The site on this AA1-like domain-containing protein, from the Colletotrichum gloeosporioides species complex, posed a problem of mixed chemistry. Greasy side chains lay beside charged ones on a helical stretch, with strands and loops alongside. A binder had to cover nonpolar surface while giving any polar group it buried a partner to replace water.

The target sequence: MHLSLTALFLSLGAAVFGSPTPLSSDLEDIAKRVPYNTCKLDITEIRTCEPQDRNLYTRFRLEGPNQVLWHETPQLSAPGLSINPSKPLELKEAGMEYILKITGRHDKDDVEFRYGLLTWTTDSTSGFAKCRGVTADDWNKGGSHCRTDSRQFQCEFAC

The starting design, a 79-residue helical minibinder: MKKDFKKLSKLFDKIIATSSLKAKRKLAFFIAAFVSGNISAKEFLAKLKSKPPLITNSKDFKQFLKVLKKLIEMEEKKQ

This is the structural model for those sequences.
């Protein structure tokens, strides 16, 4: 495990990601007294097999507060928008206060998201940014060959 | 301590009762980032003290920050 992931290790040192402490639970409760905006992200994670290395793509629908559509991946963007770790997707539409960064990973099944100070993944299930699987199947269990596969998630995050 | 958190909670209510919607949402957003582990306690407190002030500079907000810092330090010592 690389210690070089400094920002990530600082977050792990706080023991806050997915693991509530008494103070963090209490602070979450008082913060929720303010009606915060909730954004919705319906996202498909796509892995392809191709003549080159395995590629990671996404198709997604992003709604801002009050269900205002901020983005829907165009049909002509086949198989989707690239999220390979060398070139994370960055999205900034009118109405968004921050850049939404979407990063896939070759060595993990999840997708990482950043919006302002919030960071979460498709495996995050609680807190202020979270996802649940809709049609998430294992895609590295197919035996001898890479195959194109996809997983769908519904995410919500404070915005 | 339970007493310190009760004080923090009362101060929070006073602050948001007199703050604009934009200001109180920003405060809640910074708290969300901290409790999610995305920023350190040091970064969190620095964000809250930045200029121009997130919340109109007030006695209640200054006291909120004092109590918040105390609670964070107490929690870190338990580890």
């Amino acid at each position: 495990m690389h210690l070089s992931l400094t920002a990530l290790f600082l977050s792990l040192g706080a023991a806050v990601f997915g693991s509530p402490t008494p103070l963090s639970s209490d602070l979450e409760d008082i913060a929720k007294r303010v009606p915060y905006n909730t954004c919705k992200l319906d996202i498909t994670e796509i892995r392809t097999c191709e003549p080159q290395d395995r590629n990671l793509y996404t198709r997604f629908r992003l709604e801002g507060p009050n269900q205002v559509l901020w983005h829907e991946t165009p049909q002509l963007s086949a198989p989707g928008l690239s999220i390979n770790p060398s070139k994370p997707l960055e999205l900034k539409e009118a109405g968004m206060e921050y850049i939404l960064k979407i990063t896939g990973r070759h060595d993990k099944d999840d997708v990482e998201f950043r919006y302002g100070l919030l960071t979460w993944t498709t495996d995050s299930t609680s807190g202020f940014a979270k996802c649940r699987g809709v049609t998430a199947d294992d895609w590295n269990k197919g035996g001898s060959h890479c195959r194109t596969d996809s997983r769908q998630f519904q995410c919500e995050f404070a915005c | 301590m339970k007493k310190d958190f009760k004080k923090l909670s009362k101060l929070f209510d006073k602050i948001i009762a007199t703050s604009s919607l934009k200001a109180k949402r920003k405060l809640a957003f910074f708290i969300a980032a901290f409790v999610s582990g995305n920023i350190s306690a040091k970064e969190f407190l620095a964000k809250l003290k930045s200029k121009p002030p997130l919340i109109t500079n007030s006695k209640d907000f200054k006291q909120f920050l004092k109590v918040l810092k105390k609670l964070i330090e107490m929690e870190e010592k338990k580890q």

All structures and outcomes here were computed, so every statement about binding is a prediction from a modelled interface, not a measurement. Each candidate added mutations to the running best and was compared with it. Mutations always refer to the binder.

In the model, Leu8Phe with Phe34Ala appeared to leave the binder much worse at binding the target. Phe8, in helix 1, leaned on target Leu27 and Ile30, which leucine had only grazed. In helix 2, however, Ala34 gave up the ring that had rested on target Leu27, and the binder shifted its pose. Either the added bulk or the missing ring could have been responsible.

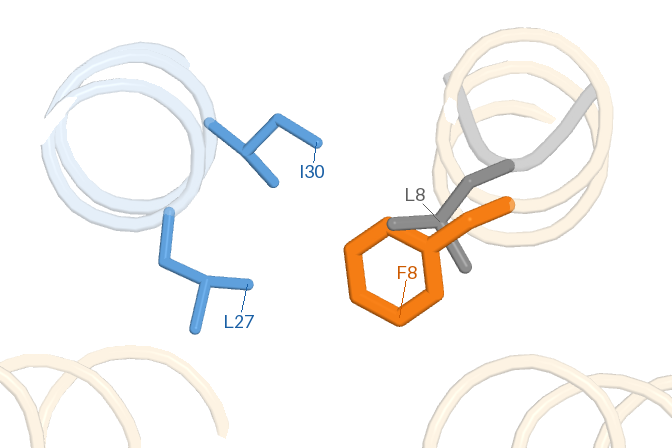
Leu8Phe beside target Leu27 and Ile30, with the old side chain gray, the new one orange and target residues blue. Only one of the repeated predictions is pictured each time, with dashes for its possible hydrogen bonds; the text counts only contacts that most of the models share.

For Lys24Gln with Ser36Asn, predicted binding was higher. Both sat in helix 2, where Gln24 simply kept lysine's contact with target Val34. Ser36 had hardly reached the target, whereas Asn36 lay against target Leu118 and hydrogen-bonded to the backbone of Thr119 and Phe128. A longer side chain ending in an amide suits exposed backbone, making Asn36 the likelier contributor. This candidate became the running best.

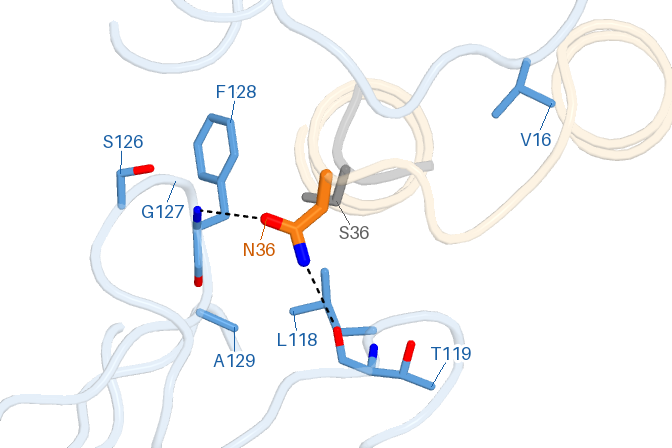
Ser36Asn among target Leu118, Thr119, Phe128 and Ala129.

Arg25Phe and Phe30Trp, both in helix 2, brought a large predicted loss in complex formation. Phe25 spread over the target loop from Val34 to Asn37 but could not make arginine's hydrogen bond to the Pro35 backbone. Trp30 met target Leu117, just as phenylalanine had, while binder Asn36 lost its bond to target Phe128. The added aromatic surface apparently did not repay the lost polar contacts.

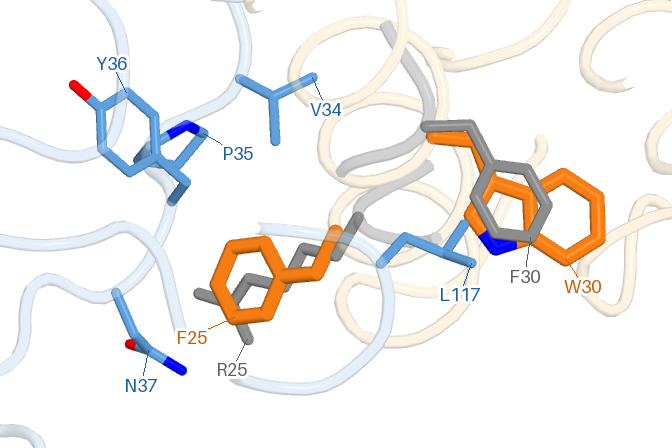
Arg25Phe and Phe30Trp with target Val34 to Asn37 and Leu117.

With Phe34Leu and Asn36Ser in place, modelled binding was weaker than for the running best. Leu34 still touched target Phe17 but no longer reached Leu27, and going back to serine removed the backbone bonds to target Thr119 and Phe128. That fitted a useful role for Asn36, although the smaller residue at 34 may have shared the blame.

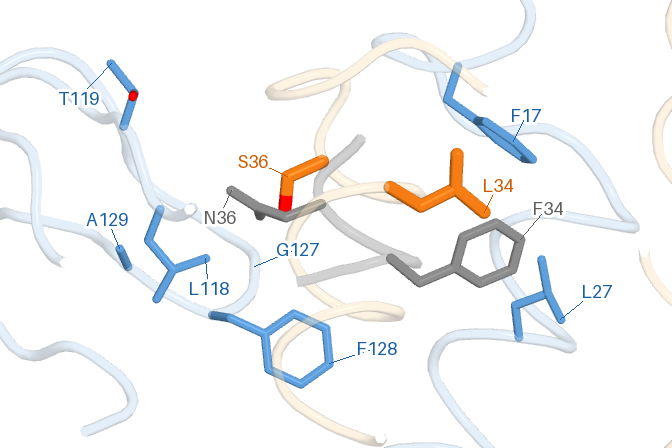
Asn36Ser and Phe34Leu with target Phe17, Leu27, Thr119 and Phe128.

In the presence of Ile31Trp and Glu76Arg, predicted binding appeared diminished. Ile31, in helix 2, had nestled against target Leu27 and Ala31. Tryptophan left Leu27, reached Val34 and bonded to the Ala31 backbone, while Arg76, in helix 4, lost glutamate's contact with target Phe17. The pose moved and binder Ser9 let go of target Arg33, suggesting that the indole was too bulky for the original fit.

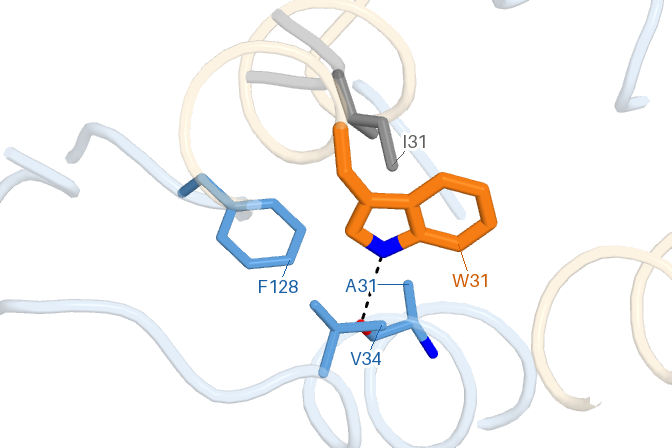
Ile31Trp near target Ala31, Val34 and Phe128, with the old binder laid onto the new pose.

From what the model said, Phe12Tyr, Asn38Ser and Ile72Leu together likely enhanced binding. Tyr12, in helix 1, stayed against target Ile30 and Val34 and added a hydrogen bond to the Ile30 backbone. Ser38, in the loop after helix 2, preserved asparagine's packing on target Leu118 and Thr119 and its bonds to Thr119. Leu72, in helix 4, settled on target Leu23, which isoleucine had only brushed. Binder Asn36 also gained a bond to the target Ala129 backbone. All three mutations were carried forward, their separate contributions unknown.

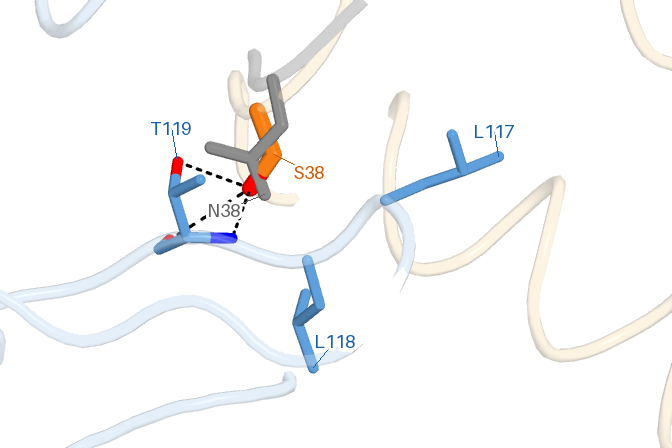
Asn38Ser beside target Leu117, Leu118 and Thr119.

Phe5Ile with Leu72Ile appeared to make the modelled binder worse at binding the target. In helix 1, Ile5 kept phenylalanine's contact with target Asp26 but fell short of Ile30, and Ile72 again scarcely met target Leu23. Hydrogen bonds from binder Tyr12 and Glu75 also disappeared. Isoleucine branches close to the backbone, a shape that may have suited one or both positions poorly.

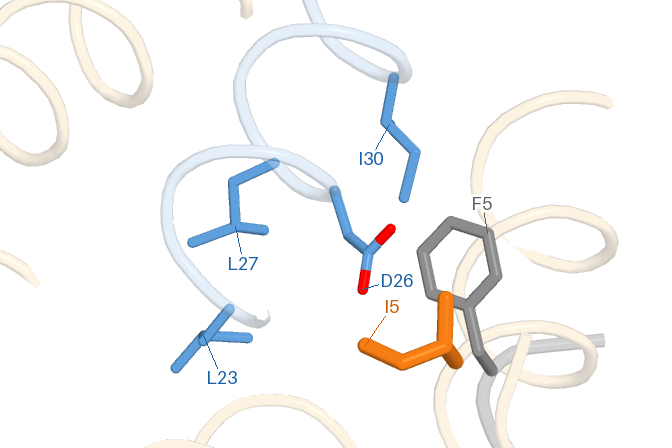
Phe5Ile with target Leu23, Asp26, Leu27 and Ile30.

For Leu8Tyr with Leu21Tyr, computed binding was much lower. Tyr8 pressed on target Leu27 and Ile30, while Tyr21, in helix 2, only skimmed target Pro35, much as leucine had. Binder Arg25 exchanged its bonds to target Pro35 and Asn37 for one to the Cys159 backbone. An aromatic ring at position 8 had again added contact in a much poorer design, hinting at crowding.

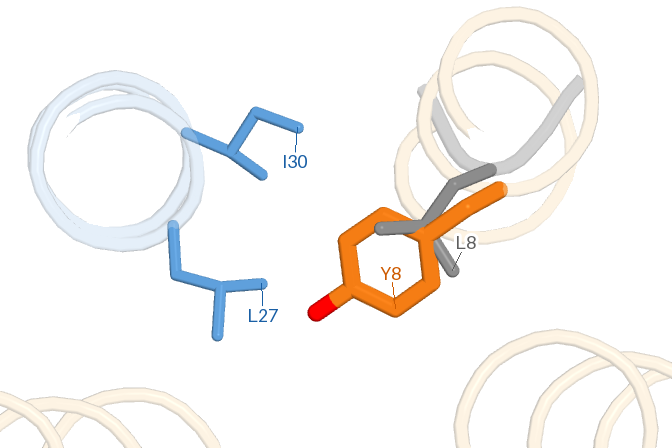
Leu8Tyr against target Leu27 and Ile30.

The predicted consequence of Arg25Ile with Leu71Tyr was a large loss of binding. Ile25 still touched target Asn37 but had no polar group to bond with it or with Pro35. Tyr71, in helix 4, retained leucine's contact with target Leu23 and added a hydrogen bond to Asp26, while binder Glu75 lost hold of target Thr21. Removing the arginine and enlarging position 71 were both plausible causes.

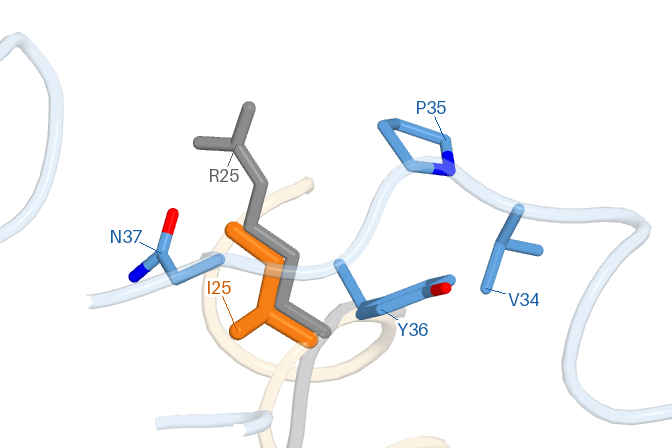
Arg25Ile beside target Val34, Pro35, Tyr36 and Asn37.

With Ser9Asn, Tyr12Trp and Ile39Val in place, predicted binding was about the same as for the running best. Each replacement repeated its predecessor's role. Asn9, in helix 1, bonded to target Arg33; Trp12 covered target Ile30 and Val34 and bonded to the Ile30 backbone; and Val39, in the loop, rested on target Leu117. These positions seemed to tolerate a change of size when the chemistry was preserved, but the mutations were not kept.

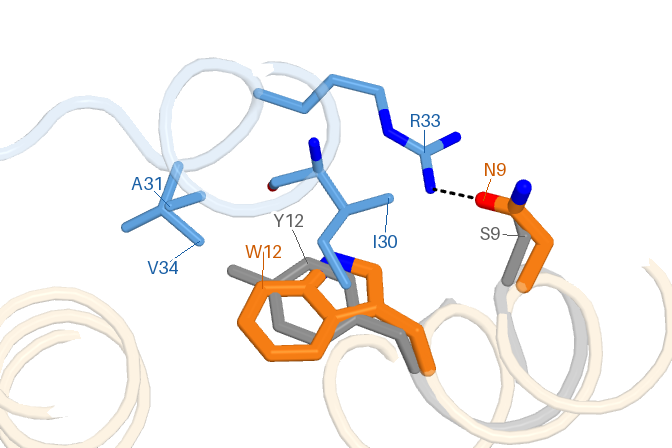
Tyr12Trp and Ser9Asn with target Ile30, Arg33 and Val34.

In the presence of Ala33Trp, Lys47Phe and Leu71Trp, modelled binding appeared greatly diminished. Trp33, in helix 2, extended beyond alanine's contact with target Leu117 to Tyr98, Gly116 and Leu118, and Trp71 spread from target Leu23 to Asp26 and Leu27. Phe47, in helix 3, lost lysine's contact with target Leu117. Binder Phe29 and Phe30 also lost their respective contacts with target Leu118 and Leu117, so the new bulk may have displaced existing packing.

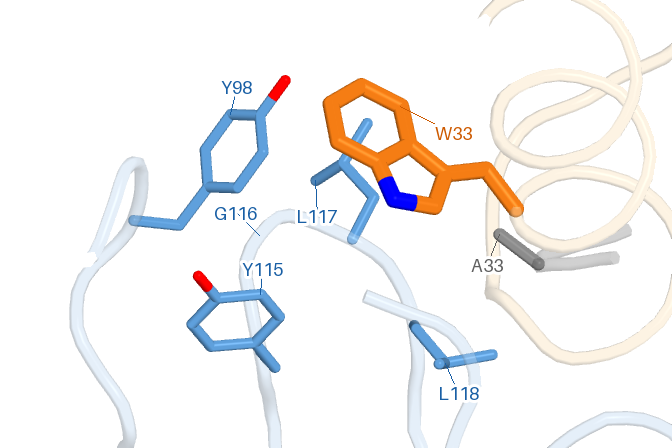
Ala33Trp among target Tyr98, Gly116, Leu117 and Leu118.

According to the model, Phe5Leu with Phe29Ser likely had little effect on binding, and neither was retained. Leu5 held target Asp26 but not Ile30. In helix 2, Ser29 abandoned the ring's contacts with target Tyr98, Tyr115, Leu118 and Ala158, and binder Arg25 lost its bonds to target Pro35 and Asn37. The contacts did not explain why so much could go at no apparent cost.

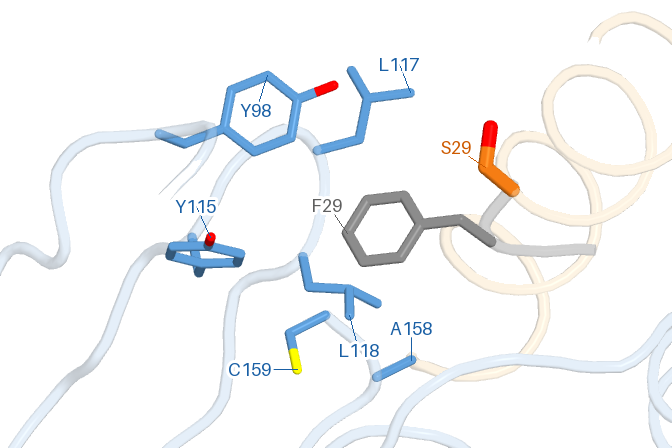
Phe29Ser near target Tyr98, Tyr115, Leu118 and Ala158.

In the model, Arg25Tyr with Ala32Gly appeared to leave the binder far worse at binding the target. Tyr25 lay on target Val34 and Tyr36 without arginine's hydrogen bonds. Gly32 lacked the methyl group that had sat against target Phe128, and glycine also tends to destabilize helices, so this small deletion within helix 2 may have mattered as well.

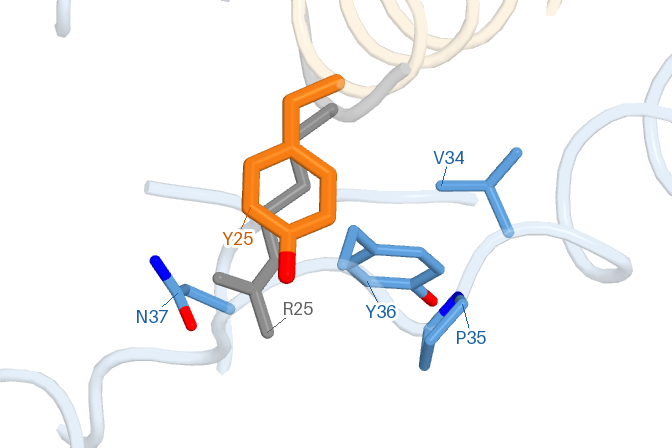
Arg25Tyr along target Val34, Pro35, Tyr36 and Asn37.

For Phe29Met with Ser58Ala, predicted binding was steady, and the running best stood. Met29 kept contact with target Leu118 and Ala158 but not Tyr98 or Tyr115, while position 58, in helix 4, had no lasting target contact either way. Binder Arg25 again lost its bonds to target Pro35 and Asn37. Neither those particular bonds nor a ring at 29 seemed essential.

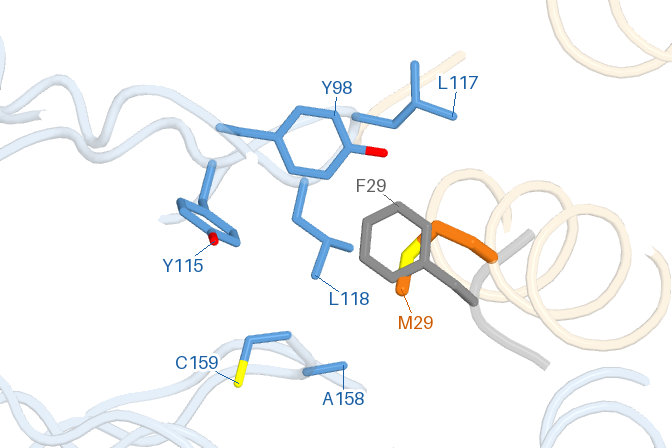
Phe29Met with target Tyr98, Tyr115, Leu118 and Ala158.

Arg25Thr with Ser40Tyr produced a large predicted loss in complex formation. The short threonine only grazed target Val34 and Pro35, with none of arginine's bonds. Tyr40, in the loop where serine had made no stable contact, lay against target Leu10 and bonded to its backbone. That new attachment apparently could not compensate, or was itself unhelpful.

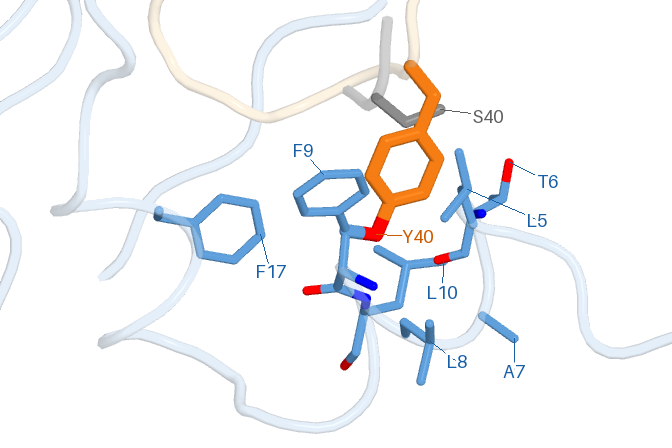
Ser40Tyr near target Leu5 to Leu10 and Phe17.

With Phe29Ala and Ser38Tyr in place, computed binding was much weaker than for the running best. Ala29 surrendered the ring's contacts, and binder Lys26 lost a salt bridge to target Glu97. Tyr38 still touched target Thr119 but lost serine's hydrogen bonds to it and the contact with Leu118. Since a small residue at 29 had been tolerated earlier, Tyr38 was the stronger suspect, probably too long to bond there.

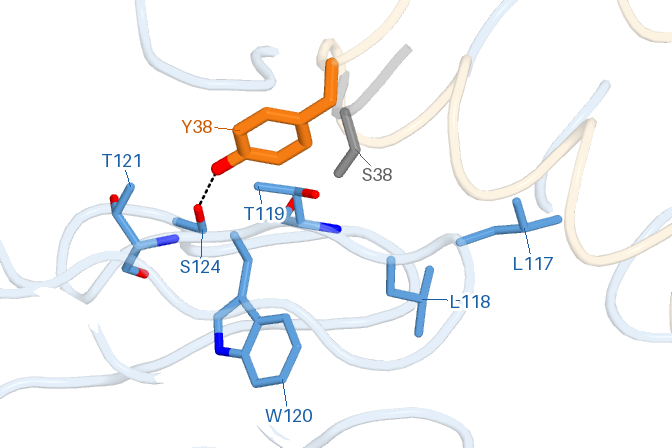
Ser38Tyr beside target Leu118, Thr119 and Trp120.

In the presence of Ala28Phe and Phe34Tyr, predicted binding appeared enhanced. In helix 2, Ala28 had touched only target Val34, whereas Phe28 reached Ala31, Tyr36, Phe128 and Ala158, apparently filling a nonpolar space between the target's helix and its strands. Tyr34 kept target Leu27 and added Ser24. Binder Tyr12 lost its backbone bond, and Arg25 traded target Pro35 and Asn37 for a salt bridge with Glu97 and a bond to the Cys159 backbone. Both mutations were kept, with neither tested alone.

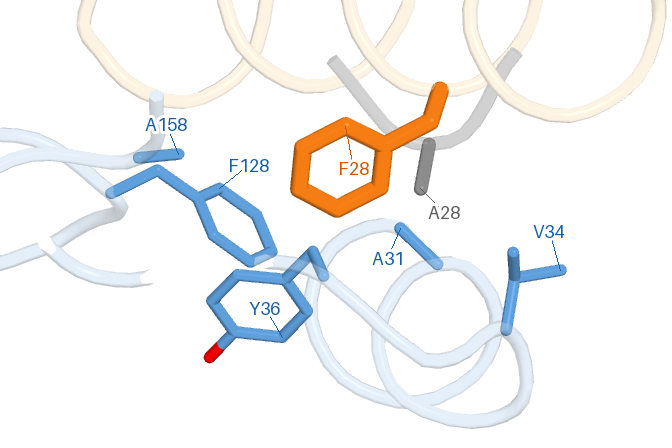
Ala28Phe among target Ala31, Val34, Tyr36, Phe128 and Ala158.

That candidate was the best overall, with a confidently modelled interface and far better predicted binding than the start. It carried Phe12Tyr, Lys24Gln, Ala28Phe, Phe34Tyr, Ser36Asn, Asn38Ser and Ile72Leu.

The final sequence: MKKDFKKLSKLYDKIIATSSLKAQRKLFFFIAAYVNGSISAKEFLAKLKSKPPLITNSKDFKQFLKVLKKLLEMEEKKQ

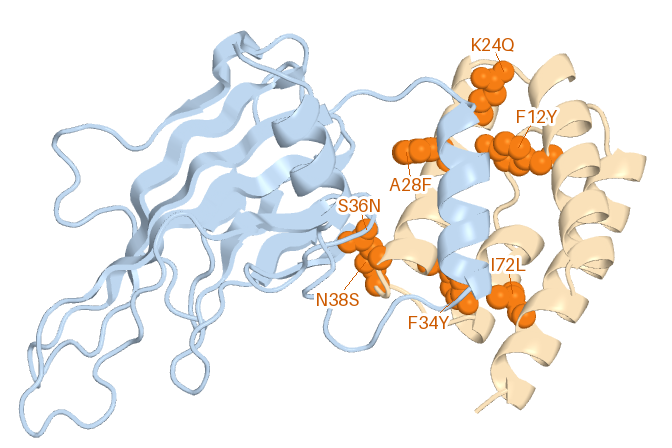
The whole final complex, with the target pale blue, the binder pale orange and side chains that differ from the start as orange spheres.

The predictions favored a closely fitted nonpolar core centered on binder helix 2: aromatic rings at 28 and 34, Ile31 and Val35 against target Leu27, and alanines at 32 and 33 against target Phe128 and Leu117. Around it, an aromatic residue at 12 covered target Ile30 and Val34, and leucines at 71 and 72 covered target Leu23. Position 29 was forgiving despite its broad contacts.

At the polar edges, they favored Asn36 against the target backbone at Phe128 and Ala129, a small hydrogen-bonding residue at 38 for target Thr119, and Ser9 and Asp13 facing target Arg33. They also favored keeping the long, charged Arg25: its partners varied, but every candidate that replaced it fared far worse.

Changes to avoid were large rings at 8, 31, 33, 38 and 71, and smaller side chains at 32 and 34. Because mutations always came in groups, these preferences remained inferences. Across them, the predictions favored bulk only where there seemed to be room, and extra contacts alone were a poor guide.